# Editing a minibinder against a bacterial TIGR04076 family protein

A tryptophan presents its broad indole ring on a helix of the target, a bacterial TIGR04076 family protein. Around it lies a proline-rich surface, which a 92-residue minibinder meets with its third and fourth helices.

Target sequence: MYELTVSVKKVMGECTACPPMKVGDYFTVNDGDIQIPEGGYVCLWALQSLIPVLTPKERKLAEEKADDWMWRVKHAQCPDPNGRVVFQIEQTGSVDPSEEKGHRGRGEVVDPDPEMSTLSEEHGTSEGQLVNLKIHVESVTGKCTSRMKPGAVFTLRSGRLYIPPGERMCLYALHAALPFLGAKQRTLEEGDWLKEDNRVLCPDPAGNVILRIERME

Starting binder: GFFDDDSDDDNLDFIEEILGEGLDYVRGYRQFRRALRQFKRNRSLRNAFQLYLRAHRMLFNALMDGIDYDDYEKLYEIHYKALQIYFRAYRR

All structures and outcomes here are computed, and none comes from measurement. Each candidate is compared with the baseline, the best design so far. Edits always refer to the binder, and target residues are identified as such.

## 1. F87V+R92V

The predicted outcome of F87V+R92V is a large loss of binding, with no reliable pose. In the baseline, F87 on helix 4 lies against target W45, P79, D80 and P81, while terminal R92 has no lasting contact. Valine probably cannot cover the same patch, although the edits are not tested separately. The starting design remains the baseline.

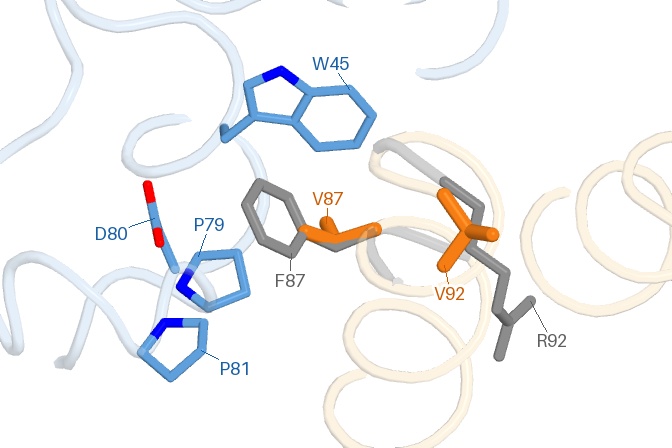
F87V+R92V is overlaid on the earlier pose near target W45, P79, D80 and P81, with old side chains gray, new ones orange and target residues blue. Each close-up shows one of several predicted models, with close polar atoms joined by dashes; only those that persist from model to model count as bonds in the text.

## 2. Q38R+F60M+L63F+R91F

Q38R+F60M+L63F+R91F is predicted to strengthen binding. On helix 3, M60 keeps target H175 and P203 and adds A176, while F63 extends from target P56 to T55, R59 and Y172. F91 trades a hydrogen bond to target T16 and a salt bridge with D80 for packing on W45. Position 38 stays clear of the target.

Broader nonpolar contact may explain the gain, but the pose also shifts and no single edit can be credited. All four enter the baseline.

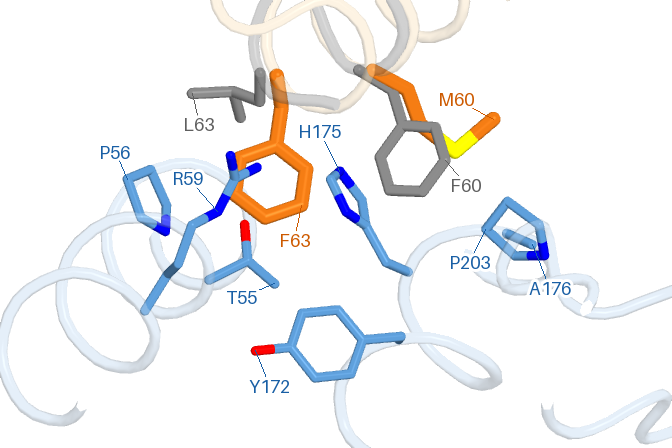
L63F and F60M are shown with target T55, P56, R59, Y172, H175, A176 and P203.

## 3. E73S

E73S appears, in the model, to impair binding. The helix 4 glutamate both touches and hydrogen-bonds to target W69. Serine keeps only the contact, perhaps because it is too short to make the bond. E73 stays.

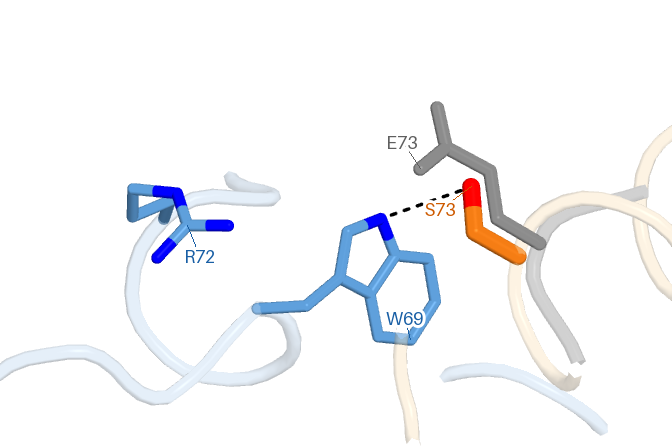
E73S is shown beside target W69 and R72.

## 4. E73R

The model also gives impaired binding for E73R. Arginine reaches target W69 but cannot accept a hydrogen bond as glutamate does, and binder Y72 loses its contact with that tryptophan. A new salt bridge from binder R57 to target D111 does not make up the difference. Both replacements suggest that a carboxylate suits this spot, and the baseline is unchanged.

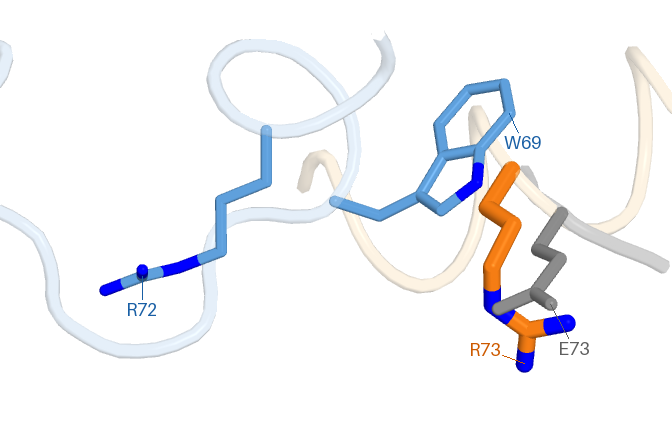
E73R is shown beside target W69 and R72.

## 5. H79Y

With H79Y, the binder is predicted to hold the target more firmly. The helix 4 histidine only grazes target Q48 and P52. Tyrosine rests against both and hydrogen-bonds to the Q48 backbone, so its extra reach plausibly closes a gap. Binder R57 also gains bonds to target D111 and A176. Y79 joins the baseline.

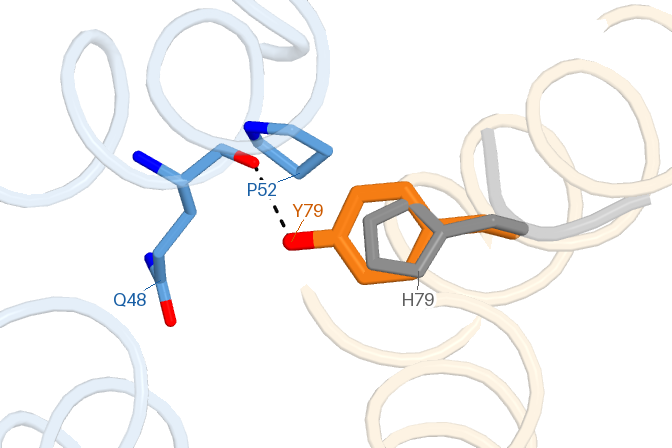
H79Y is shown with target Q48 and P52.

## 6. S44R+L53W

For S44R+L53W, computed binding shows a gain over the baseline. Loop position 44 merely brushes target E121 with either side chain. On helix 3, leucine touches target P179 and F180, whereas tryptophan gives up P179 and spans D111, P114, F180 and W193. The larger ring seems the likelier contributor, though this pair alone cannot establish that. Both edits are carried forward.

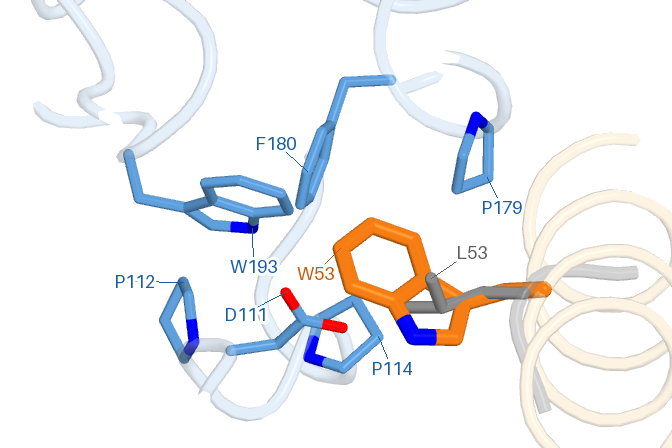
L53W is shown among target D111, P112, P114, P179, F180 and W193.

## 7. L83Y

The predicted outcome of L83Y is a large loss. L83 on helix 4 nestles among target W45, Q48, S49 and P79. Tyrosine adds a hydrogen bond to the W45 backbone but loses S49, and binder Y52 stops packing against target Q48. The ring is probably too bulky for a space that leucine fills well. L83 stays.

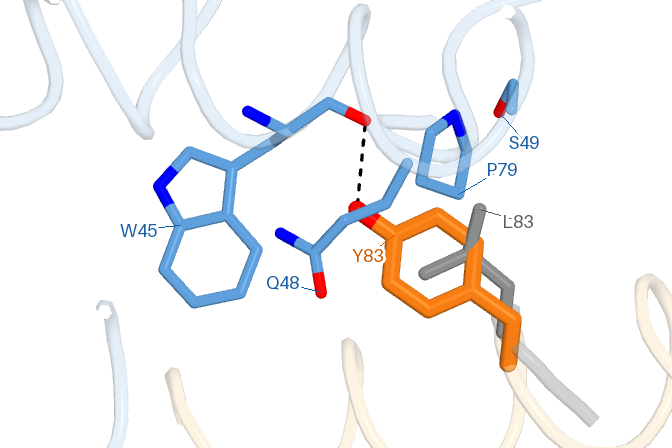
L83Y is shown among target W45, Q48, S49 and P79.

## 8. L45D+Y76F+F91S+R92A

L45D+Y76F+F91S+R92A is predicted to weaken binding greatly. Binder L45 lies along target L119, S120, E121 and R186, while aspartate only skims R186. F76 lacks the hydroxyl that bonds to the target S49 backbone, and it loses target W69 too. S91 keeps only W45 from a target patch that includes T16, A17 and T125. A92 gives up a marginal contact. Any of these losses could matter, and the baseline stands.

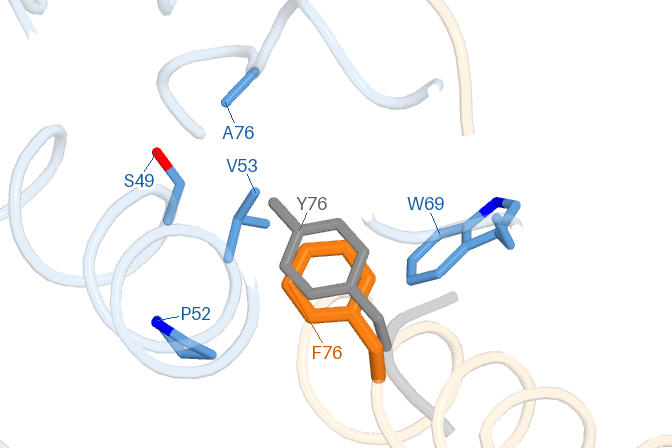
Y76F is shown with target S49, P52, V53, W69 and A76.

## 9. F2I

F2I appears to leave modelled binding about the same. Neither side chain in this N-terminal loop has a lasting target contact, which likely explains the tolerance. Binder R54 loses its salt bridge with target D113 at no evident cost. The edit is not kept.

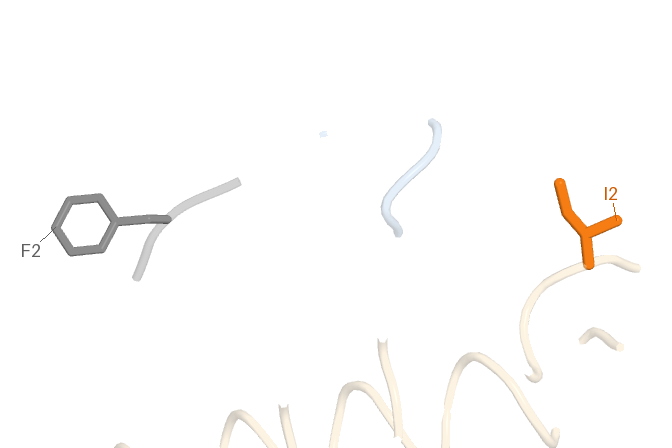
F2I is shown with the old binder overlaid on the new pose and no target residue close enough to draw.

## 10. R34M+R46A+Y90R+R92K

The model gives much poorer binding for R34M+R46A+Y90R+R92K. R90 keeps target W45 and the bond to the G182 backbone, but loses T125 and brings a positive charge close to target R186. A46 replaces a hydrogen bond to the target S117 backbone with contact on L119. Positions 34 and 92 are peripheral. Charge repulsion is one plausible cause among several, and none of the edits is kept.

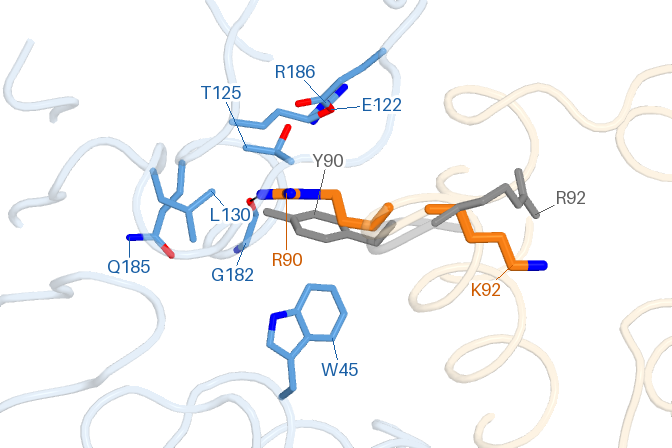
Y90R and R92K are shown with target W45, E122, T125, G182 and R186.

## 11. L45M+F63Y+E73A+F87N

With L45M+F63Y+E73A+F87N, the binder is predicted to hold the target far less firmly, and no dependable pose emerges. All four original residues touch the target. Small, polar asparagine seems a poor substitute for F87 against target W45, P79 and P81, echoing candidate 1, but the other edits may contribute. The baseline stands.

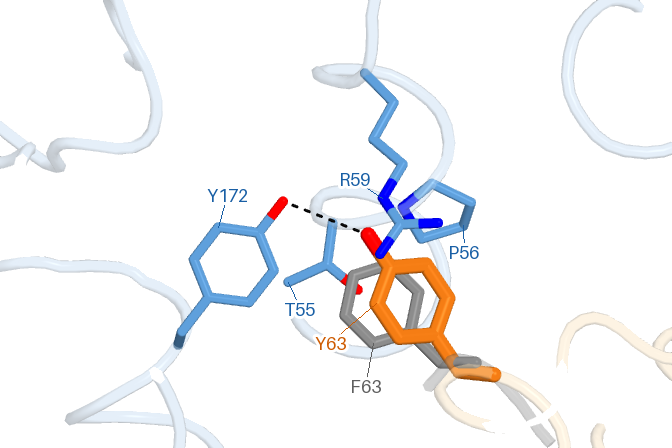
F63Y is shown with target T55, P56, R59 and Y172.

## 12. F49Y+E73D+Y80F+L83V

For F49Y+E73D+Y80F+L83V, computed binding falls far below the baseline. Y49 loses target L119, D73 no longer reaches target W69, and V83 loses target W45 and S49. F80 keeps its packing but has no hydroxyl for the target Q77 and C78 backbones. Each edit looks conservative, yet each removes a contact, and the costs may accumulate. None is kept.

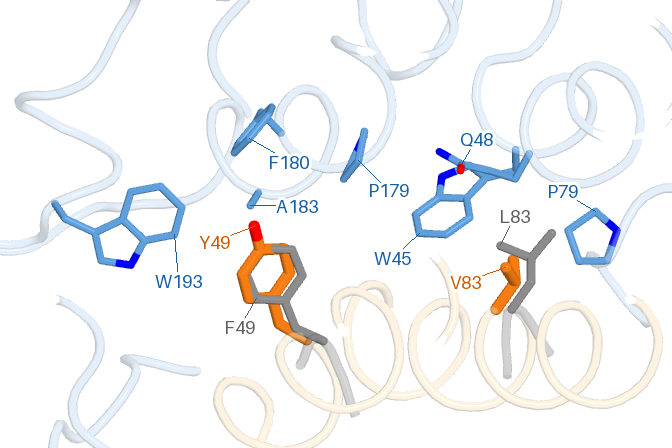
F49Y and L83V are shown with target W45, Q48, P79, P179, F180, A183 and W193.

## 13. G1H+R46Q+F63Y+Y90I

The predicted outcome of G1H+R46Q+F63Y+Y90I is a large loss. Y63 preserves its packing and adds a hydrogen bond to target Y172, but loses its backbone bond to target R59. I90 touches target W45 and A183 while giving up the bonds to G182 and R186. Q46 trades the target S117 bond for contact with W193, and position 1 stays out of contact. The lost bonds may outweigh the new one, and the baseline is unchanged.

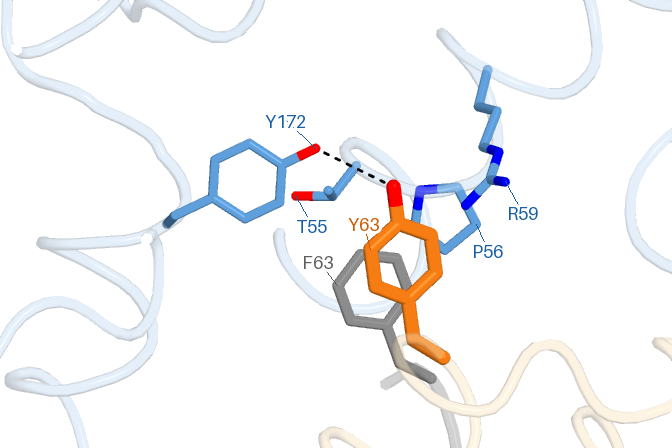
F63Y is shown beside target T55, P56, R59 and Y172.

## 14. W53L

W53L is predicted to weaken binding. Leucine returns to target P179 and F180, leaving D111, P114 and W193. Because R44 is still present, this reversal isolates position 53 and supports tryptophan's role in candidate 6, probably through its wider coverage. W53 stays.

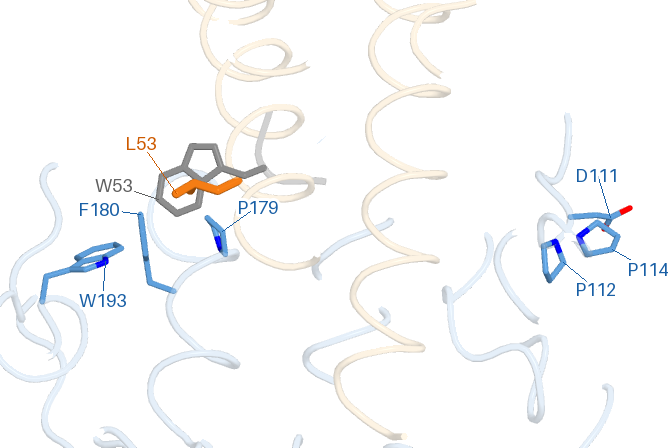
W53L is shown among target D111, P112, P114, P179, F180 and W193.

## 15. F49D+R57L+G66K+L83W

F49D+R57L+G66K+L83W appears to impair modelled binding severely, leaving no trustworthy pose. D49 puts a charge where phenylalanine meets target L119 and A183, and L57 cannot form a salt bridge with target D111. W83 is bulkier even than the tyrosine of candidate 7, while loop position 66 has no baseline contact. The cause cannot be singled out, and the baseline stands.

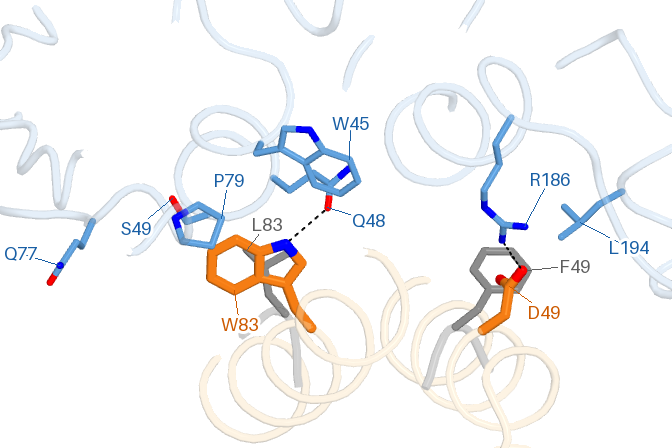
L83W and F49D are shown with target W45, Q48, S49, P79, R186 and L194.

## 16. F2M+F63L+Y69M+F91Y

The model gives essentially unaltered binding for F2M+F63L+Y69M+F91Y. L63 keeps target P56 and R59 but loses T55 and Y172. M69 touches target K60, D68 and M70, just as tyrosine does. Y91 preserves its packing and adds a hydrogen bond to target W45, and position 2 remains free. These positions seem tolerant, though small gains and losses could cancel. The baseline is retained.

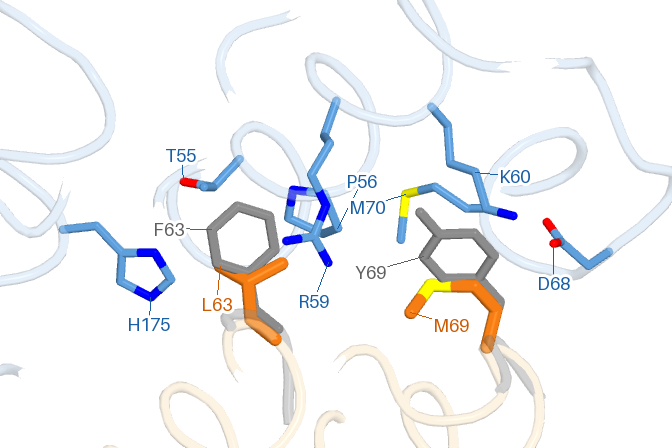
F63L and Y69M are shown with target T55, P56, R59, K60, D68 and M70.

## 17. R46L+F49L+L59F+Y69H

With R46L+F49L+L59F+Y69H, the predicted hold on the target is far weaker. L46 loses the target S117 bond and meets D192 instead, L49 makes only glancing contacts, and F59 reaches no more than leucine's partner, target P52. H69 moves from target K60, D68 and M70 to W69. The pose shifts too, so the loss may reflect poorer overall seating. None of the edits is kept.

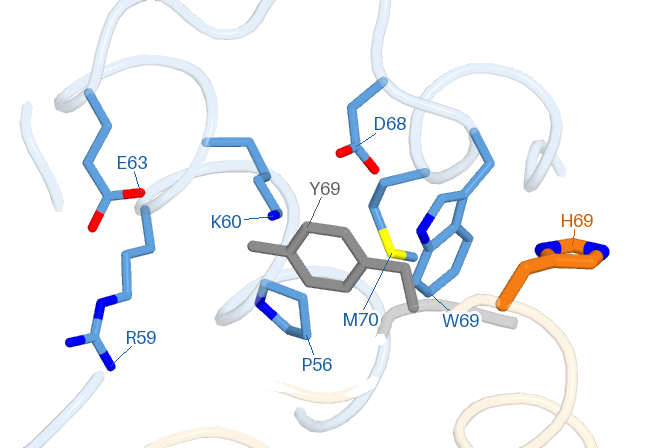
Y69H is shown with target K60, D68, W69 and M70.

## 18. F49I+Y69R+Y72R+Y90F

For F49I+Y69R+Y72R+Y90F, computed binding drops far below the baseline, and the pose is unresolved. The edits remove three interface rings and the Y90 hydroxyl. In the baseline, Y72 bonds to the target P52 backbone and packs against P56, W69 and M70, a largely nonpolar patch that arginine may suit poorly. The individual effects are unknown, and the baseline stands.

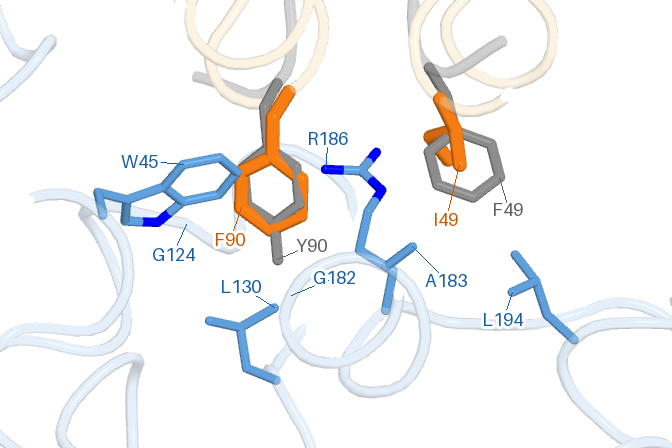
Y90F and F49I are shown with target W45, G182, A183, R186 and L194.

## The final design and what the target favors

Candidate 6 is the best overall, with a confidently modelled interface and far better predicted binding than the start. It carries Q38R+S44R+L53W+F60M+L63F+H79Y+R91F.

Final binder: GFFDDDSDDDNLDFIEEILGEGLDYVRGYRQFRRALRRFKRNRRLRNAFQLYWRAHRMLMNAFMDGIDYDDYEKLYEIYYKALQIYFRAYFR

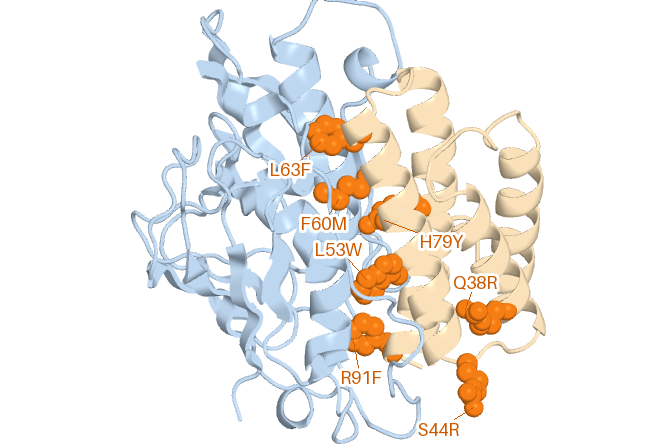
The final complex is shown with the target pale blue, the binder pale orange and side chains that differ from the start as orange spheres.

The predictions favor a broad aromatic face on the binder. Single edits give the clearest support to W53 against target P114, F180 and W193, Y79 beside target Q48 and P52, E73 beside target W69, and leucine over tyrosine at 83.

Evidence from grouped edits is less certain. It favors rings at binder positions 87, 90 and 91 around target W45, and tyrosines at 72, 76, 80 and 90, which combine packing with hydrogen bonds to the target backbone. On helix 3, it favors keeping nonpolar L45 and F49, along with R46 and R57 for their polar contacts. Binder position 2 looks permissive, and there may be some latitude at 63, 69 and 91.

The predictions argue against crowding position 83, shrinking well-packed side chains, removing bonded hydroxyls and placing a positive charge at 90 beside target R186. An added hydrogen bond is not enough by itself, and appears most useful where the surrounding packing survives.